Side-chain swaps in a nanobody against a Lactobacillaceae phage tail protein

Target, a phage tail protein from Lactobacillaceae (possibly a single domain of it): MSVKISAKQELGVTKLFEVKESNKNIRATWELQKMMTKLSIVQETVGDSPADFEKVIDTMLDVQTKTINYIVNTLGLDDKQAAKVDEMEFNDTMTFAVRISSELLHIEAQPADEKETGLED

Starting nanobody, numbered sequentially along the chain: QVQLVQSGGGLVQAGGSLRLSCAASVRLSSLLSMGWYRQAPGKQRELVADITWAGLTIYADSGKGRFTISRDNAKNTVYLQMNRLKPEDTAVYYCHALSIRGGFERAWGQGTQVTVSS

Structure prediction before any mutation:
């Protein structure tokens, strides 16, 4: 199965990108989630030392690189399109990656307000 | 602009259980993650548990096997179930959220005291 994903807002293209619901793409999506959460955790738990500052910066650079790679690889972007992603503001890049991952996982088509909530009360 | 309102907490005997709740002012689908941190007097703040927008859970070692994070998207609420509590779990517990909106703003709940007596 596959999902058709728009990048009109981000890349200015009208075609839809067909993304396979492969194990490779699903695994990459889970790795993206872990990586984005790691940045938040690092930012909220380090102290004020120079080593802590370097750790935050290194984590930010790693997250930026991996987020861009996730978008490029998952959508199968060519070099021109990949360059546009690299020129995006970081928050816009993050938002783009989160949307791609959510569409691939069908999160918005399966709102968790159903069965899972009743089990914990 | 995300507001987080915590409830639960209090005094409990060692070995007991508590459930903390955190309600968000926005739909949980608009948050990248929600979770819990804690801070004891004189100590650095530490992660307790986090849950991502797709439901991936992350636990710190200190509470692993005893604490469970969960969410109720219909109520915009995240829960921390804490079992087999120890005096070392005594701390102020803070709910935290990372928003997808507004440039990935971070929000904190007001904090709730958890005190575990021996």
């Amino acid at each position: 199965m596959s999902v058709k994903i728009s990048a009109k807002q981000e890349l200015g293209v009208t075609k839809l990108f067909e993304v396979k619901e492969s194990n490779k793409n699903i695994r990459a999506t889970w790795e993206l989630q872990k990586m984005m959460t790691k940045l938040s955790i690092v930012q909220e738990t380090v102290g004020d030392s120079p080593a802590d500052f370097e750790k935050v910066i290194d984590t930010m650079l790693d997250v930026q690189t991996k987020t861009i790679n996730y978008i490029v690889n998952t959508l199968g972007l060519d070099d021109k399109q990949a360059a546009k992603v690299d020129e995006m503001e970081f928050n816009d890049t993050m938002t783009f990656a989160v949307r791609i991952s959510s569409e691939l996982l069908h999160i918005e088509a399966q709102p968790a307000d159903e069965k899972e909530t009743g089990l914990e009360d | 602009q995300v507001q987080l309102v915590q409830s639960g907490g209090g005094l409990v005997q060692a070995g007991g259980s508590l459930r903390l709740s955190c309600a968000a002012s926005v739909r949980l689908s608009s948050l990248l993650s929600m979770g819990w941190y804690r801070q004891a007097p004189g100590k650095q703040r530490e992660l307790v548990a986090d849950i991502t927008w797709a439901g991936l859970t992350i636990y710190a070692d200190s509470g692993k096997g005893r604490f469970t994070i969960s969410r109720d998207n219909a109520k915009n609420t995240v829960y921390l179930q804490m079992n087999r509590l120890k005096p070392e779990d005594t701390a102020v517990y803070y709910c935290h959220a990372l928003s997808i909106r507004g440039g990935f703003e971070r929000a904190w709940g007001q904090g709730t005291q958890v005190t575990v007596s021996s």

All structures and outcomes here are computed rather than measured, with each effect judged by comparing how the predicted interfaces score.

1. The first round is A54G in CDR2, where the alanine only grazes target W30, Q33, L105 and I107. Predicted affinity rises, and this design becomes the running best. The backbone of G54 hydrogen-bonds to target Q33, while binder I100 replaces F104 against target T95. Losing the methyl group probably lets the loop approach or bend enough to make the backbone bond.

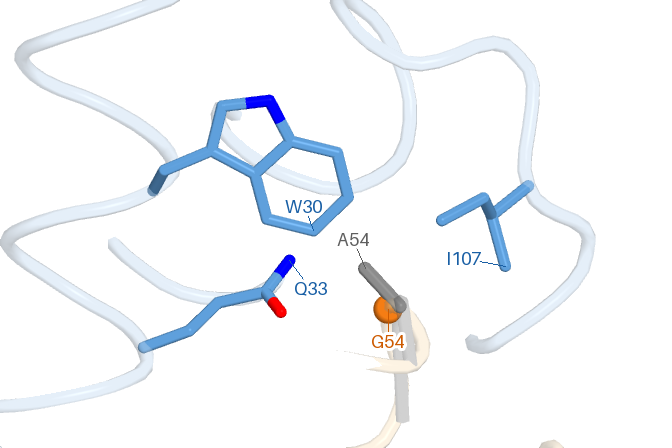
A54G near target W30, Q33 and I107, with the old binder laid onto the new pose, the old side chain in gray, the new residue in orange and target residues in blue. Here and below, any dashes link polar atoms that lie close in one sampled model; the text counts only contacts that most of the models share.

2. V26T puts a hydroxyl on a CDR1 side chain that has no lasting contact with the target. The score is essentially unchanged, so valine stays. Threonine finds no steady partner either, which may be why the added polarity hardly matters.

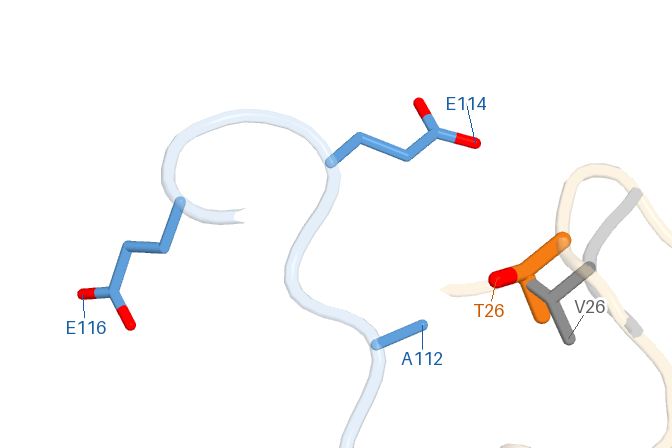
V26T, shown with target A112, E114 and E116.

3. W53Y exchanges aromatic rings in CDR2, where tryptophan lies against target Q33, M36 and V98 and hydrogen-bonds to S102. The variant is superior by the score and is carried forward. Tyrosine keeps target Q33 and V98, trades M36 for A109, and hydrogen-bonds to S101 instead. Binder I100 leaves target T95, while binder S29 gains a backbone-to-backbone hydrogen bond with target Q110. The smaller ring may let this target loop settle closer to the nanobody.

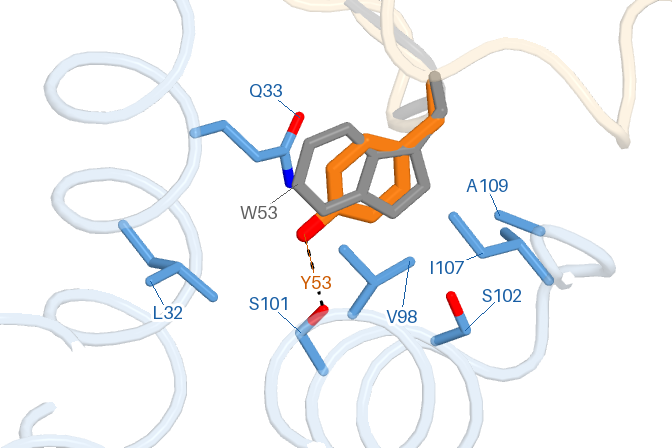
W53Y among target L32, Q33, V98, S101, S102, I107 and A109.

4. In CDR1, S30N enlarges a serine that brushes target Q110 and A112. Predicted affinity holds level, and the running best keeps serine. Asparagine hydrogen-bonds to the backbone of target Q110, and the backbone of binder G102 bonds to target N91. Such bonds replace ones made with water, which could explain why they bring no net gain.

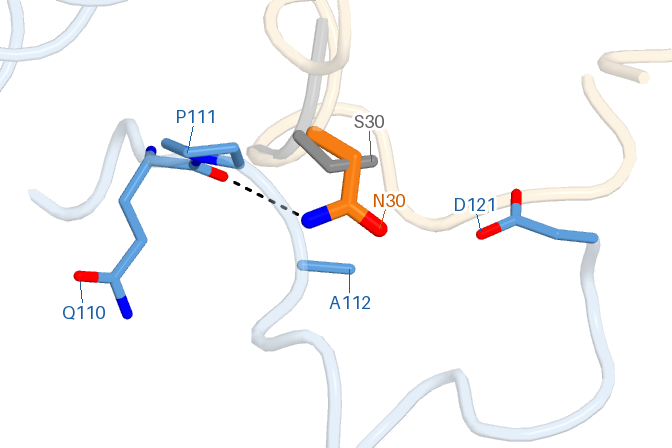
S30N beside target Q110, P111, A112 and D121.

5. I100L moves the branch point of a CDR3 side chain that rests on target A109, Q110 and P111. The two designs score about alike, so isoleucine remains. Leucine holds on to target Q110 and touches V98 in place of A109 and P111, apparently an even trade of nonpolar packing.

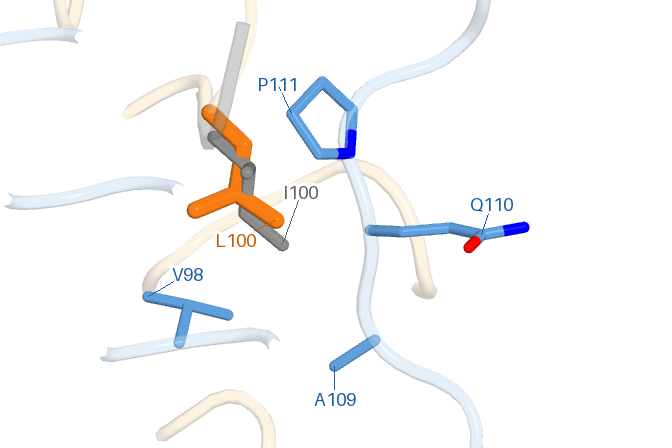
I100L with target V98, A109, Q110 and P111.

6. S30V returns to the CDR1 serine at the edge of target Q110 and A112. Predicted affinity falls sharply, and the swap is dropped. Valine sits against target P111, but the backbone bond between binder S29 and target Q110 disappears. Since asparagine is tolerated, size alone is an unlikely cause. A nonpolar side chain that branches right next to the backbone may disturb the pairing of the two loops.

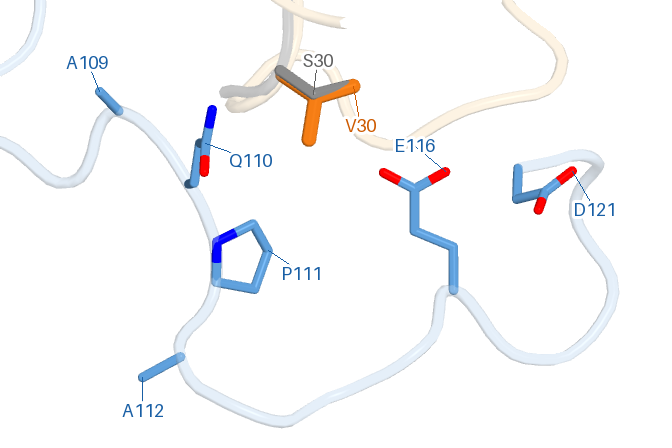
S30V alongside target A109, Q110, P111, A112, E116 and D121.

7. R101G removes a CDR3 side chain that contacts target D121 and forms a salt bridge with it. The result is superior by the score and takes over as the running best. Glycine only skims target T95 and P111, so the contacts do not explain the gain. Possibly a salt bridge to the very end of the target chain is worth little, and CDR3 benefits more from the added flexibility.

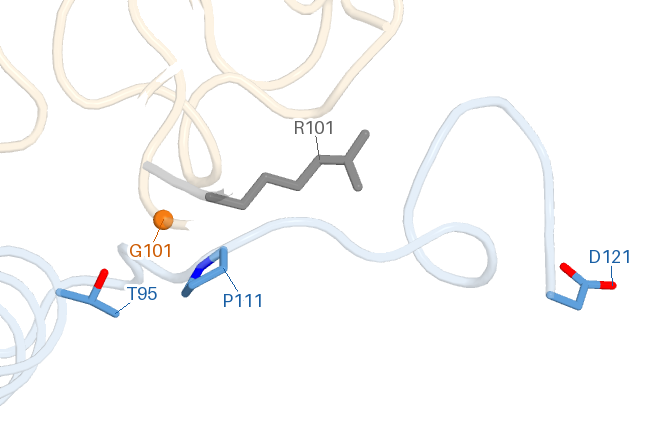
R101G, drawn with target T95, P111 and D121.

8. L32Y places a ring in CDR1 where leucine leans on target M36. Predicted affinity hardly moves, and leucine is retained. Tyrosine keeps that contact, reaches target V98 and hydrogen-bonds to the backbone of Q33. Binder Y53 also picks up target I107, but binder D50 loses target T37, so gains and losses may cancel.

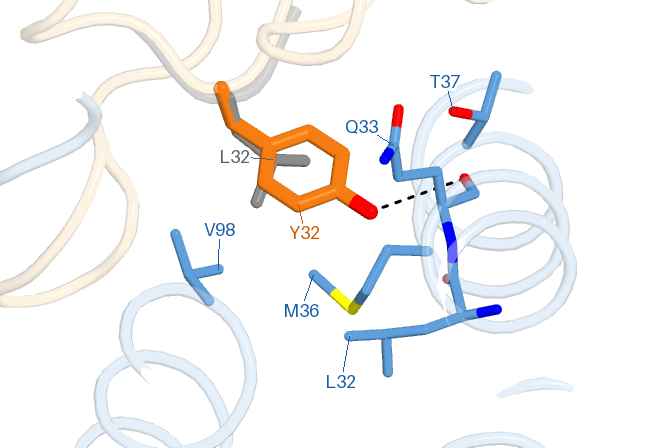
Binder swap L32Y facing target L32, Q33, M36, T37 and V98.

9. L98Q makes a CDR3 position polar where leucine has only a glancing contact with target S40. Predicted affinity rises, and the swap joins the running best. Glutamine is just as loosely engaged with target S40, but binder R106 now lies against target Q43 and hydrogen-bonds to it. The benefit therefore looks indirect, perhaps through a change in how CDR3 presents that arginine.

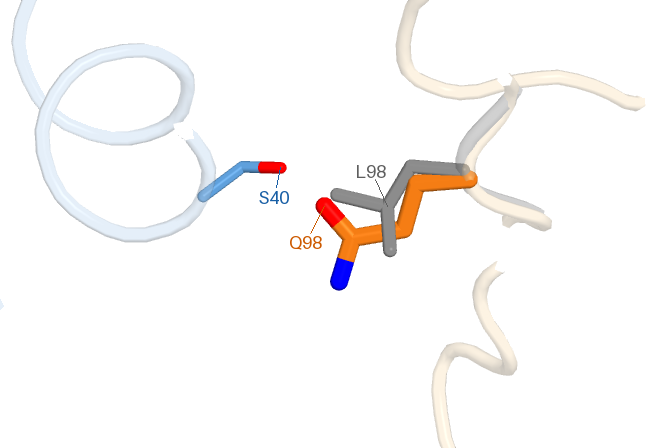
L98Q next to target S40.

10. Y53N puts a short amide in place of the CDR2 ring that covers target Q33, V98 and A109 and hydrogen-bonds to S101. This variant is inferior by the score, so tyrosine stays. Asparagine makes only faint contact with target Q33, I107, E108 and A109. Tryptophan and tyrosine both reach target V98 and a nearby serine, which suggests that the site needs a ring's reach and surface as well as a polar group.

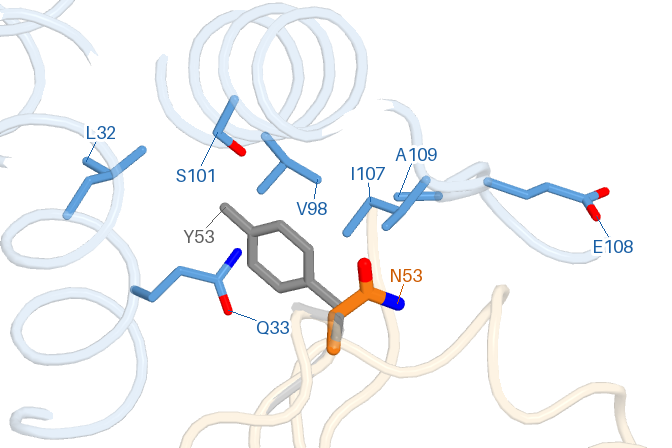
Y53N amid target L32, Q33, V98, S101, I107, E108 and A109.

11. I58R brings a long, charged side chain to the CDR2 position where isoleucine meets target T37. Predicted affinity falls steeply, and the running best stands. The variant cannot be placed reliably on the target, so its contacts are unknown. Going by the earlier pose, arginine might crowd the helix and be repelled by target K38.

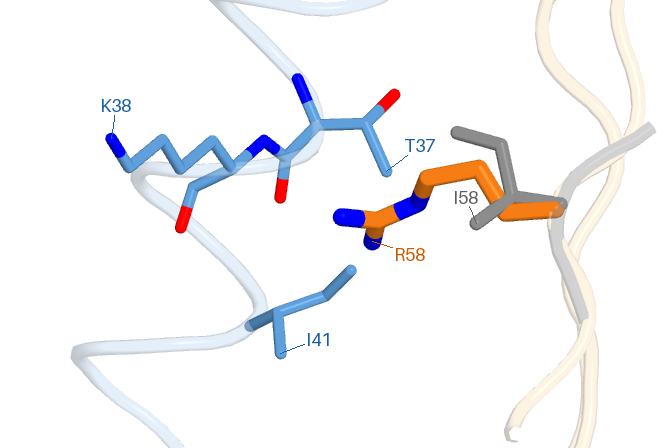
I58R laid onto the earlier design's pose, with target T37, K38 and I41.

12. G102S adds a side chain to the CDR3 glycine whose backbone hydrogen-bonds to target N91 in the running best. By the score it is a tie, and glycine is kept. The serine has no persistent target contact, which implies that the lost bond contributes little.

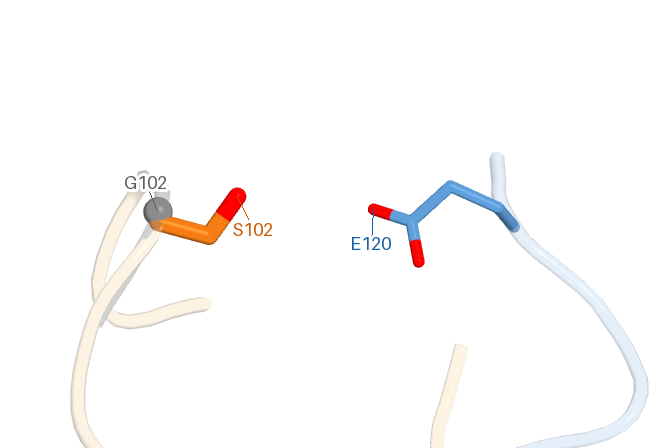
G102S, shown with target E120.

13. D50N neutralizes a CDR2 aspartate that sits against target T37. Predicted affinity stays about where it is, so the swap is not adopted. Asparagine makes the same contact, suggesting that shape matters more than charge here.

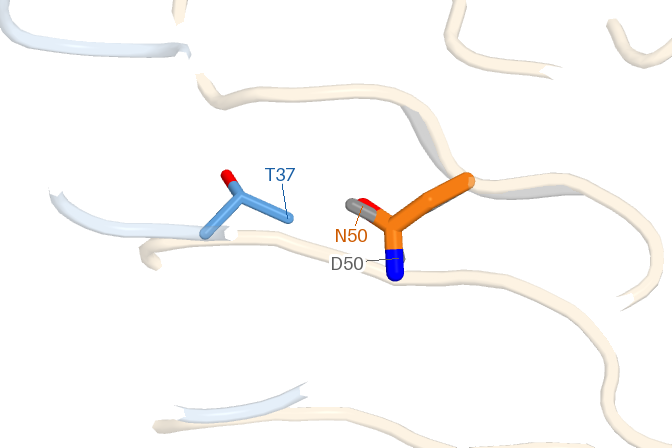
D50N beside target T37.

14. L56I reshapes the CDR2 side chain lying across target W30 and K34. The variant scores on a par with the running best, which keeps leucine. Isoleucine retains both partners and adds target Q33, while binder I58 gains target K34. Either isomer seems to cover this patch adequately.

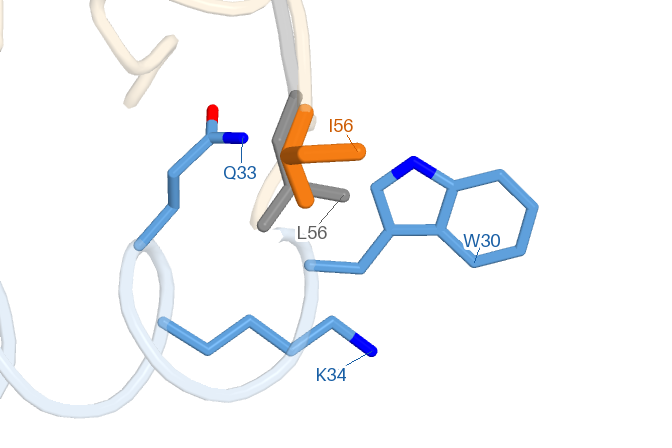
L56I against target W30, Q33 and K34.

15. L56R puts a positive charge on the same CDR2 position, where leucine contacts target W30 and K34. It is far inferior by the score and is set aside. The prediction gives no trustworthy arrangement of the complex. Leucine and isoleucine can both lie along a tryptophan ring and the carbon stem of a lysine, whereas arginine plausibly brings its charge too close to that of target K34.

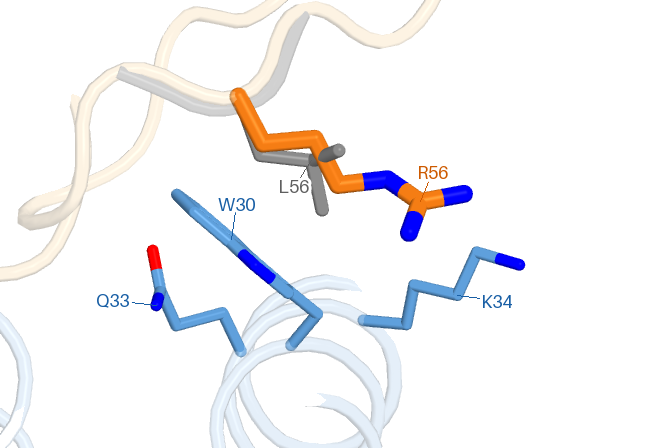
L56R superimposed on the earlier design's pose, with target W30, Q33 and K34.

16. R27Y replaces the CDR1 arginine that forms a salt bridge with target E116. There is no real shift in predicted affinity, and arginine remains. Tyrosine makes no stable contact, so the salt bridge appears dispensable, as ion pairs exposed to water often are.

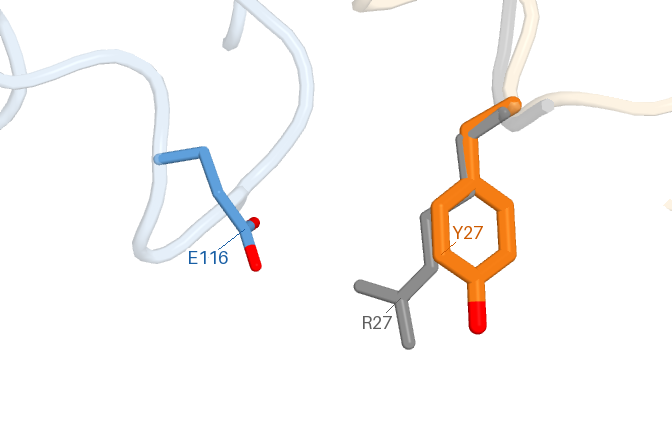
R27Y near target E116.

17. I100R introduces charge in CDR3, where isoleucine now nestles among target V98, A109, Q110 and P111. Predicted affinity falls, and isoleucine stays. Arginine keeps target V98 and A109 and hydrogen-bonds to target S102. However, binder S29 loses its backbone bond to target Q110, binder Y53 leaves target A109, and binder G102 lets go of target N91. Given that leucine is tolerated, the longer, charged side chain probably displaces the target loop.

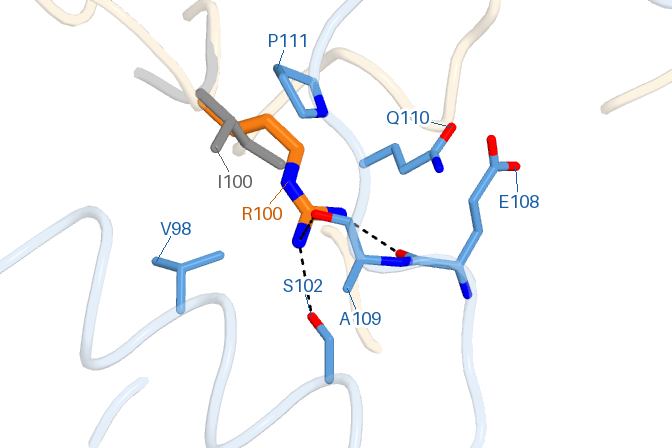
I100R among target V98, S102, E108, A109, Q110 and P111.

The overall best is W53Y+A54G+L98Q+R101G. Its predicted affinity is far above that of the starting nanobody, and its interface is modelled with confidence.

Its sequence: QVQLVQSGGGLVQAGGSLRLSCAASVRLSSLLSMGWYRQAPGKQRELVADITYGGLTIYADSGKGRFTISRDNAKNTVYLQMNRLKPEDTAVYYCHAQSIGGGFERAWGQGTQVTVSS

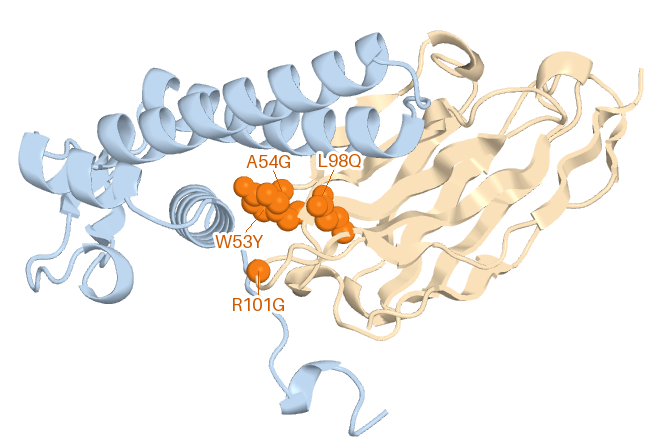
The whole final complex, with the target in pale blue, the binder in pale orange and the changes W53Y+A54G+L98Q+R101G as orange spheres.

The predictions favor a binder that fits CDR2 closely against the target helix around Q33, K34 and T37. On the binder, that means tyrosine at 53 to reach target V98 and S101, glycine at 54 for a backbone bond to target Q33, and aliphatic side chains at 56 and 58. Along the target loop from A109 to P111, they favor isoleucine or leucine at binder 100 and serine or asparagine at binder 30, which preserve the backbone bond from binder S29 to target Q110. In CDR3, glutamine at 98 and glycine at 101 are preferred, though neither makes much direct contact.

Binder Y37, R45, H96, R106 and W108 gather around target E44, with both arginines forming salt bridges. None of them is varied, so the case for keeping them rests on the modelled structure alone. The predictions argue against arginine at binder 56, 58 or 100, valine at 30 and asparagine at 53. They also give little reason to pursue salt bridges to target E116 or D121, or to add a contact at the expense of the packing and backbone bonds around it.